# Designing an antibody against the cyclin-dependent kinases regulatory subunit

The starting design is an antibody Fv modelled against the cyclin-dependent kinases regulatory subunit. Heavy CDR3 and light CDR1 lie on the target's strands, while heavy CDR2 meets its C-terminal tail.

Target: MSVDDIRYSDKYYDDVYEYRHVILPKEISRKDPKDHLLSEEEWRALGIQMSPGWIHYHRHAPEPNILLFRREHHGNVPKDAL

Starting design: VH: EVQLVQSGAEVKKPGASVKVSCKASGYTSTSRLIHWVRQAPGQGLEWIGGIATNNGLTKYRRKFQGRVTMTADTSTSTVYMELSSLRSEDTAVYYCTRGPVGSGLYGFAYWGQGTLVTVSS VL: DVQVTQSPSSLSASVGDRVTITCRSSQSIDPLNALPQISWYLHKPGKAPQLLIYGLSTRASGVPDRFSGSGSGTDFTLTISSLQPEDFATYYCLQKSKKPSTFGQGTKVEIK

Modelled complex:
């Protein structure tokens, strides 16, 4: 139920990485310690479901329920990156 | 640290073409997404287009489609913007710009110094 | 294409004043993606534009804390809490949430 309320953004890109952010509902965000970047085991334990290789790389301090993820795209920048 | 250095000012006649270069220096040759923005006198900033230098993928604003070509030479870390069929309205300062690698939210943090292109009869 | 319109087009203010500049988009900059990619730039004649705010509300490195960004939906704001002499310039918003990216037309801030 609250896991079903987790939202996943569309991807966006730079030269090296693909990006996505994940928006946690309040109930799940309260379980996030918010004092470190989460390991894969930790963000999966919150109920986030994504393919392997995504790295929690940044906290967006103004909206702490938003987790920012990146993964290398190995040169396959899509046209919508522009 | 990262610097974008552009070619010098150009004076052109209507109907000619101009090719502006933008060289990344002081850092990596792996800058892959470069955007071009211009400002005509008395006007605001206008996005022209961009290039992904690793595969040559380009996107241009519709009003420039057919007149602009962006290319890259990765061996020299240089991107080029060529604008053809110049008109007096194309008189502007042309900037190359990019954001840092590794932060997907970042805006255009790095700008070239600008290249004045003057089109006059 | 998403159009962004700034207001006012120009303003005059004194040192120490609070200045507010608004950027309005023609359609919602998607709150379901939860993070509108709005950035703000300062531009002075003869210089390259300077990034002030990115990701809606985050100050770029080296930008003083008198600059702040906020907003949601279609309405976004740059605020300068106490205007300084070096702040007279033209300010631009840029939306990157919808392709193609589009700049506002600019707001010229003049010191009285």
């Amino acid at each position: 139920m609250s896991v079903d309320d987790i939202r996943y953004s569309d991807k966006y890109y730079d030269d090296v990485y693909e990006y996505r952010h994940v928006i946690l509902p309040k109930e799940i965000s309260r379980k996030d310690p918010k004092d470190h970047l989460l390991s894969e085991e930790e963000w999966r334990a919150l109920g986030i479901q994504m393919s392997p290789g995504w790295i929690h790389y940044h906290r967006h301090a103004p909206e702490p329920n938003i987790l920012l993820f990146r993964r290398e795209h190995h040169g396959n920048v899509p046209k919508d990156a522009l | 640290e990262v610097q974008l250095v552009q070619s010098g000012a150009e004076v052109k006649k209507p109907g000619a073409s101009v090719k502006v270069s933008c060289k990344a220096s002081g850092y990596t040759s792996t800058s892959r997404l470069i955007h071009w923005v211009r400002q005509a006198p008395g006007q605001g900033l206008e996005w022209i287009g961009g290039i992904a230098t690793n595969n040559g993928l380009t996107k241009y604003r519709r009003k420039f489609q057919g007149r602009v070509t962006m290319t890259a030479d990765t061996s020299t870390s240089t991107v080029y913007m060529e604008l053809s069929s110049l008109r007096s309205e194309d008189t502007a300062v042309y900037y190359c710009t990019r954001g840092p690698v590794g932060s997907g939210l970042y805006g255009f943090a790095y700008w070239g110094q600008g290249t004045l292109v003057t089109v006059s009869s | 294409d998403v159009q962004v319109t700034q207001s006012p087009s120009s303003l005059s203010a004194s040192v120490g004043d609070r200045v507010t500049i608004t950027c309005r988009s023609s359609q919602s900059i998607d709150p379901l993606n939860a993070l509108p990619q709005i950035s703000w730039y300062l531009h002075k004649p003869g210089k390259a534009p300077q990034l002030l705010i990115y990701g809606l509300s985050t100050r770029a490195s080296g930008v003083p804390d008198r600059f702040s960004g906020s907003g949601s939906g279609t309405d976004f704001t740059l605020t300068i809490s106490s205007l300084q002499p070096e702040d007279f310039a033209t300010y631009y918003c840029l939306q990157k949430s919808k392709k193609p990216s589009t700049f506002g037309q600019g707001t010229k801030v003049e010191i009285k």

All structures and binding effects here come from computation, not measurement. Residues are numbered sequentially along each chain, and each candidate is compared with the working design, the best so far.

## Candidate 1

Heavy R98 grazes target D15. Should I expect R to W at position 98 to leave binding intact, or change it?

It is predicted to stay about the same. The tryptophan also only grazes D15, suggesting that the arginine's charge contributes little at this stage. Heavy R98 stays.

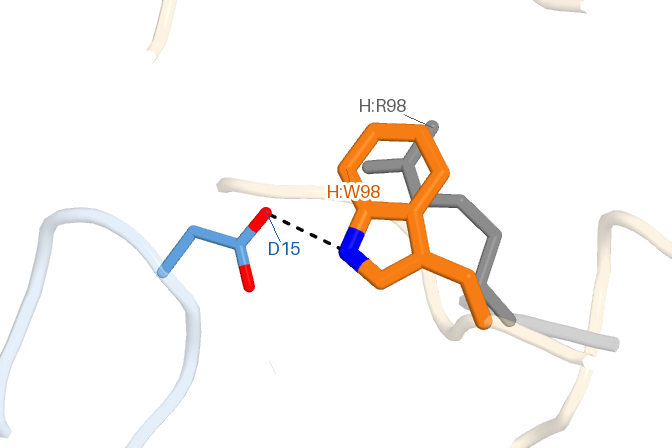
Heavy R to W at position 98 near target D15, with the old side chain gray, the new orange and target residues blue. In every panel, a dashed line is a polar contact in that particular model; some don't hold up in repeat predictions, and the text doesn't count them.

## Candidate 2

Heavy L57 rests against target K79. Following L to R at position 57, how does binding compare with the working design's?

Predicted binding is comparable, so the leucine stays. Arginine contacts target K79 and D80 and hydrogen-bonds to K79's backbone, but contacts lost elsewhere may offset these gains.

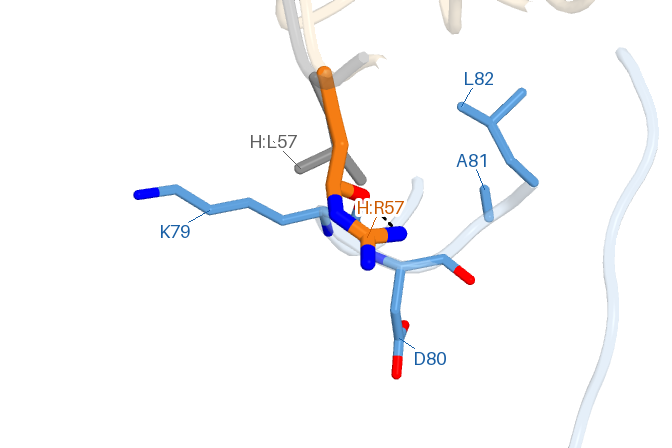
Heavy L to R at position 57 near target K79 to L82, with the old binder overlaid on the new pose.

## Candidate 3

Heavy A52 brushes target L82, and light N33 brushes target H21. With A to V at heavy position 52 and N to D at light position 33, which way would binding move?

Upward, by prediction, and both mutations are kept. The valine packs against target V77 and L82, while the aspartate makes no lasting contact. Better hydrophobic packing on the tail is a plausible cause, though neither mutation is tested alone.

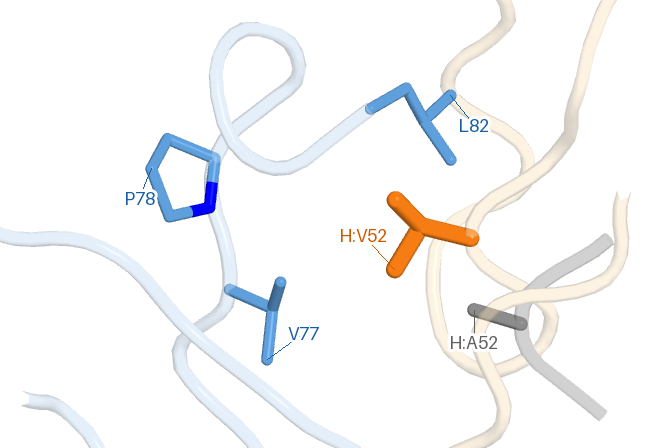
Heavy A to V at position 52, with target V77, P78 and L82.

## Candidate 4

Light P31's backbone hydrogen-bonds to target H21; light P100 has no steady partner. Is P to L at position 31, with P to G at position 100, affinity-enhancing, affinity-reducing or neutral?

Affinity-enhancing in the model, and both carry forward. The leucine keeps the bond and adds packing against target I23, while the glycine skims target L82. Light L32 gains a backbone-to-backbone bond with target D10. Removing the prolines may let the loops settle better, but their contributions cannot be separated.

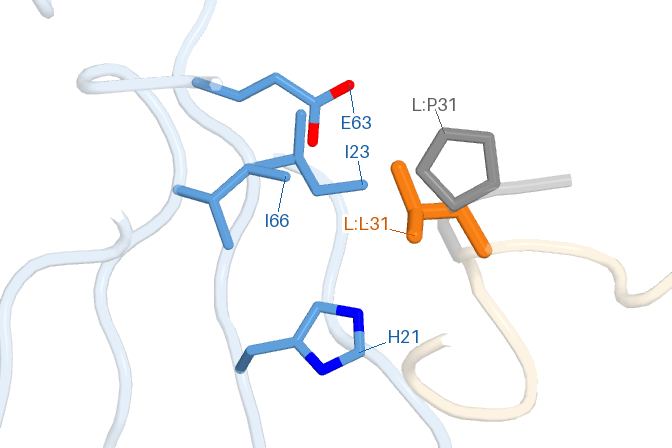
Light P to L at position 31, with target H21, I23, E63 and I66.

## Candidate 5

Heavy H35 contacts target L82, and heavy G104's backbone bonds to target Y19. Is H to Y at position 35, with G to L at position 104, likely to strengthen binding?

No, predicted binding is far weaker, and the pair is dropped. No reliable pose emerges, so contacts cannot explain the loss. Either larger side chain might crowd the interface.

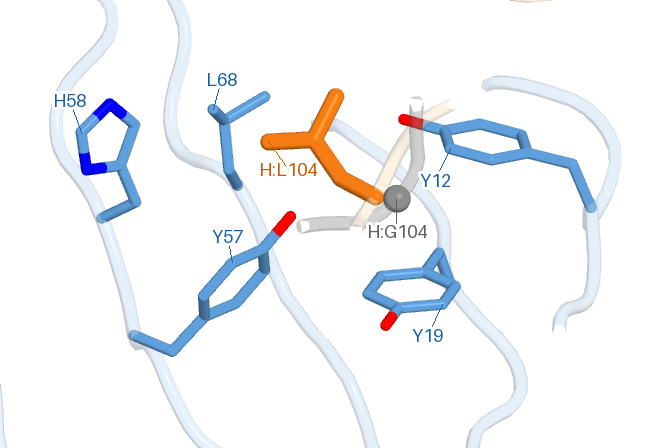
Heavy G to L at position 104, with target Y12, Y19, Y57 and L68.

## Candidate 6

Light Q37 has no persistent target contact. Does Q to R at position 37 make the antibody less effective at binding?

No, it is predicted to bind better, and the mutation joins the working design. Arginine only brushes target Y12, but light A34 now packs there, while heavy K59 and light K96 gain packing on the tail. The benefit may be indirect.

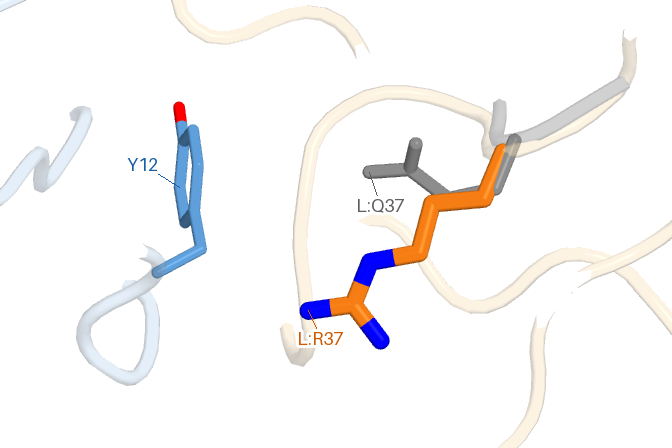
Light Q to R at position 37, with target Y12.

## Candidate 7

Heavy G102's backbone bonds to target D14, Y19 and R70, and light L31's to target H21. Should I expect G to V at heavy position 102, with L to I at light position 31, to change binding?

Yes, much for the worse in the model, and neither is kept. Both positions lose those bonds: valine leans on target Y17, and isoleucine just reaches target E63. Either branched side chain could displace its loop.

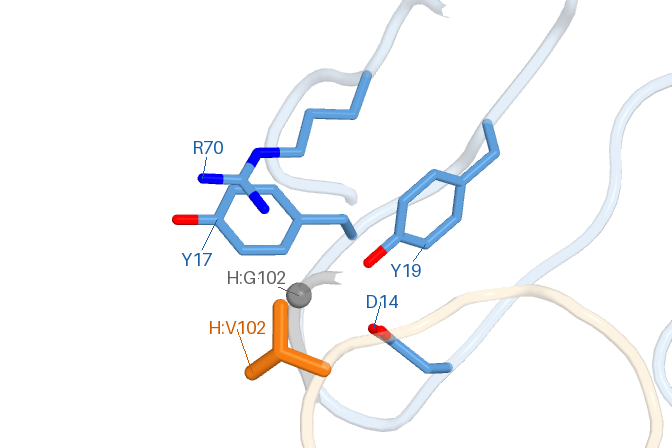
Heavy G to V at position 102, with target D14, Y17, Y19 and R70.

## Candidate 8

Heavy S31 skims target D15, H73 and G75; heavy I51 skims target L82. Following S to A at position 31 and I to R at position 51, how does binding compare?

Computed binding is similar, and the working design stands. Alanine grazes D15 and arginine grazes L82, so both positions seem peripheral.

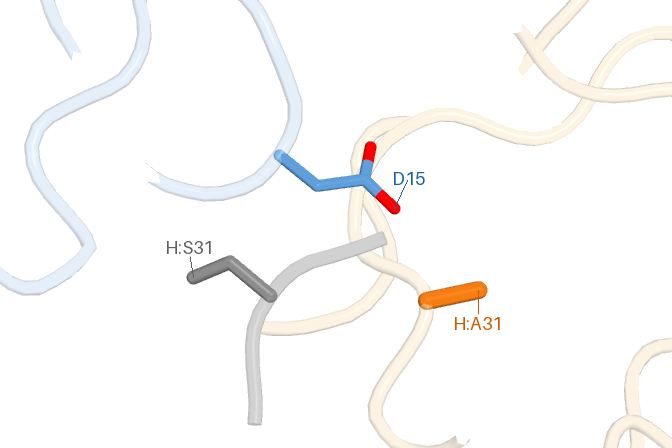
Heavy S to A at position 31 near target D15, with the old binder overlaid on the new pose.

## Candidate 9

Heavy S29 bonds to target D15's backbone, and heavy K59 lies against target K79 and L82. If the working design acquires S to R at position 29 and K to W at position 59, which way would binding move?

Downward, by prediction, so both are discarded. Tryptophan adds contact with target D80, but arginine loses the D15 bond, and heavy N55 releases target V77's backbone. The extra packing apparently cannot repay those losses.

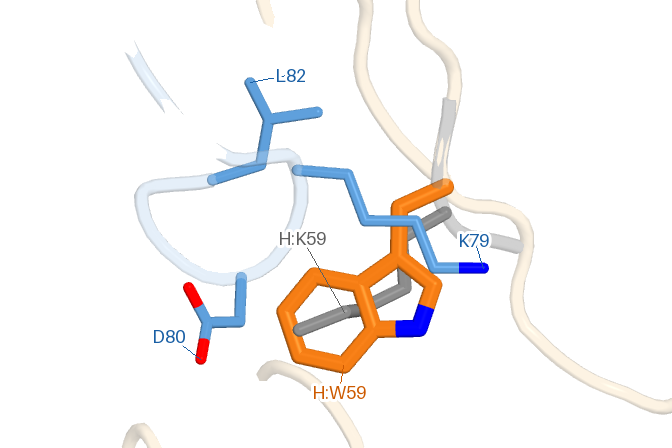
Heavy K to W at position 59, with target K79, D80 and L82.

## Candidate 10

Heavy N55 bonds to target V77's backbone, and heavy S103's backbone bonds to target Y19 and Y57. How would you classify N to M at position 55 with S to Y at position 103: affinity-enhancing, affinity-reducing or neutral?

Strongly affinity-reducing, as computed, and neither is retained. The antibody cannot be placed with confidence, so a lost hydrogen bond or crowding by tyrosine remains conjecture.

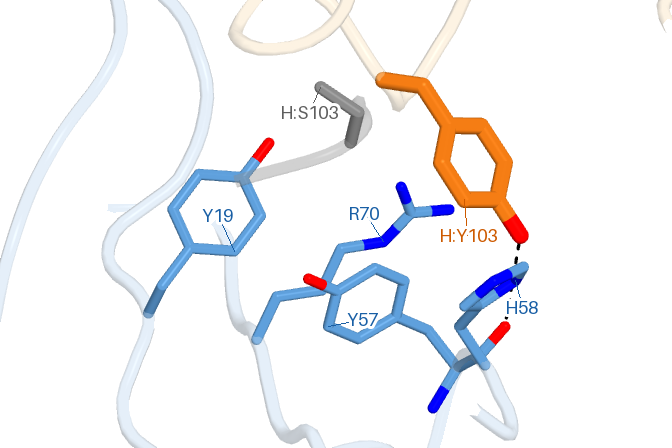
Heavy S to Y at position 103, with target Y19, Y57, H58 and R70.

## Candidate 11

Heavy Y27 makes no stable target contact, while light L35 sits against target H21 and L68. Is Y to A at heavy position 27, with L to N at light position 35, likely to strengthen binding?

No, modelled binding falls sharply, and the pair is rejected. Alanine makes no stable contact either, asparagine shifts to target Y12, and light L31 and L32 lose their backbone bonds. The leucine may anchor light CDR1, although removing the tyrosine could also unsettle heavy CDR1.

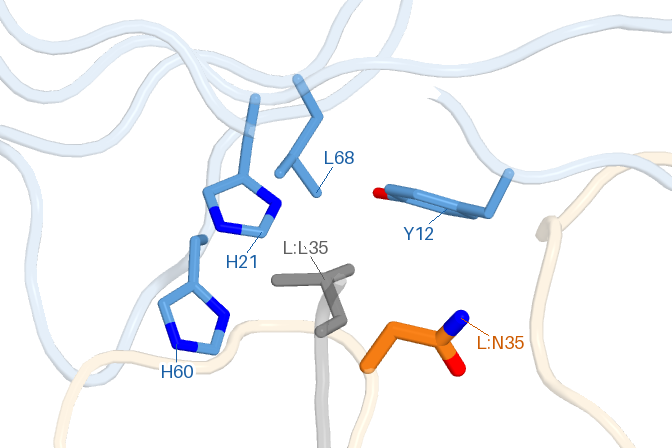
Light L to N at position 35, with target Y12, H21, H60 and L68.

## Candidate 12

Heavy G102 holds target D14, Y19 and R70 through its backbone. Does G to I at position 102 alone make binding less effective?

Yes, far less effective by prediction, so glycine stays. Isoleucine trades those bonds for packing against target V16 and Y17, and heavy V101 loses its hold on both. A side chain here probably prevents the backbone's close approach.

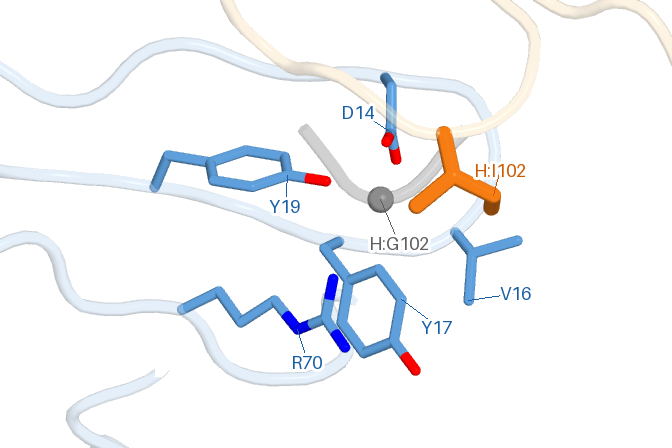
Heavy G to I at position 102, with target D14, V16, Y17, Y19 and R70.

## Candidate 13

Heavy V52 packs against target V77 and L82, and heavy G104's backbone bonds to target Y19. Should I expect V to A at position 52, with G to P at position 104, to leave binding intact?

No, predicted binding is much worse, and neither carries forward. Alanine scarcely reaches the tail. Proline, which lacks a backbone NH, contacts target Y12 and Y19 without the bond, and heavy G102 and S103 also lose bonds. Looser packing and a distorted loop may both contribute.

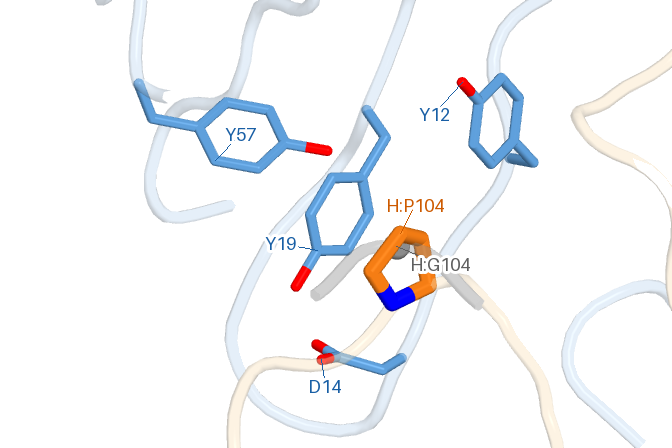
Heavy G to P at position 104, with target Y12, D14, Y19 and Y57.

## Candidate 14

Heavy S103's backbone bonds to target Y19 and Y57; light L35 contacts target H21 and L68. Following S to V at heavy position 103 and L to M at light position 35, how does binding compare?

It is computed to be far worse, so both are dropped. Valine only grazes target D14 and Y19, while methionine exchanges target L68 for H60. Heavy V101 also loses packing, suggesting that heavy CDR3 shifts, though either mutation could be responsible.

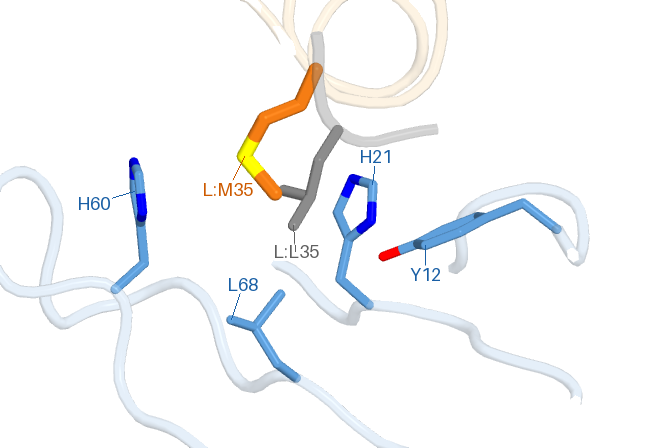
Light L to M at position 35, with target Y12, H21, H60 and L68.

## Candidate 15

Heavy G102's backbone partners are target D14, Y19 and R70. Given G to R at position 102, which way would binding move?

Steeply downward in the model, and glycine remains. Like isoleucine, arginine loses the bonds and lies against target V16 and Y17. Charged and hydrophobic replacements fare alike, pointing to limited space or backbone geometry.

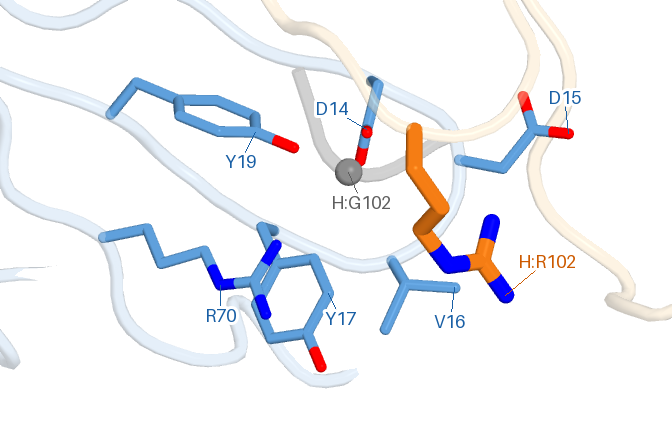
Heavy G to R at position 102, with target D14 to Y17, Y19 and R70.

## Candidate 16

Heavy S103 engages target Y19 and Y57 through its backbone. Is S to P at position 103 affinity-enhancing, affinity-reducing or neutral?

It is predicted to reduce affinity greatly, so serine stays. Proline touches target Y57 but makes neither bond. As may be true with tyrosine and valine, the loop probably cannot keep its hydrogen-bonding shape.

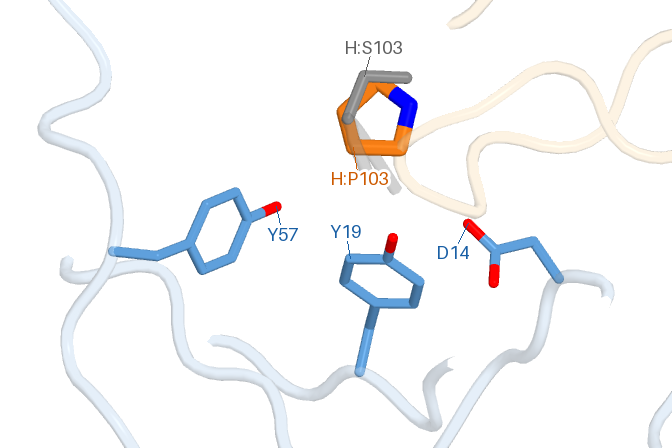
Heavy S to P at position 103, with target D14, Y19 and Y57.

## What this target wants

Candidate 6 is the best design, predicted to bind far better than the start, with a confidently modelled interface. It carries A to V at heavy position 52 and, in the light chain, P to L at 31, N to D at 33, Q to R at 37 and P to G at 100.

Final design: VH: EVQLVQSGAEVKKPGASVKVSCKASGYTSTSRLIHWVRQAPGQGLEWIGGIVTNNGLTKYRRKFQGRVTMTADTSTSTVYMELSSLRSEDTAVYYCTRGPVGSGLYGFAYWGQGTLVTVSS VL: DVQVTQSPSSLSASVGDRVTITCRSSQSIDLLDALPRISWYLHKPGKAPQLLIYGLSTRASGVPDRFSGSGSGTDFTLTISSLQPEDFATYYCLQKSKKGSTFGQGTKVEIK

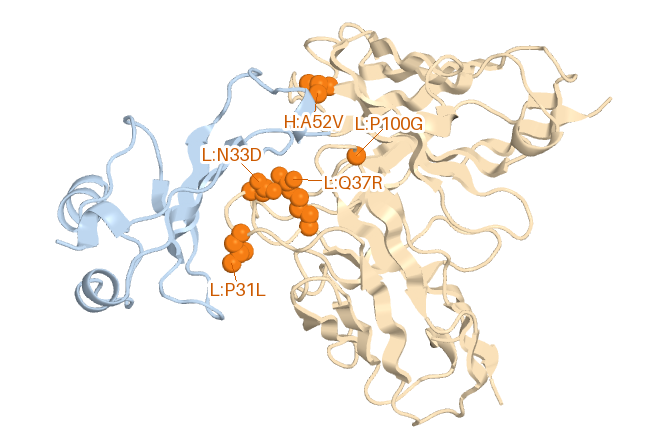
The final complex, with the target pale blue, the binder pale orange and side chains that differ from the start as orange spheres.

Above all, the predictions favor a small heavy CDR3 tip, G102, S103 and G104, whose backbone bonds to target D14, Y19, Y57 and R70, with heavy V101 packing alongside. Every candidate placing bulk or proline at that tip fares far worse, though position 104 is never changed alone.

Around this core, they favor moderate hydrophobic side chains: heavy V52 against target V77 and L82, and light L35 against target H21 and L68. Small polar residues at heavy 29 and 55 suit the target's backbone. These preferences rest on paired mutations, as does replacing the light prolines at 31 and 100; only light R37 improves predicted binding in isolation. Heavy 31, 51, 57 and 98 tolerate the changes tried, although heavy R98 forms a salt bridge with target D15 in the final model. The predictions argue against gaining side-chain packing at the cost of backbone hydrogen bonds.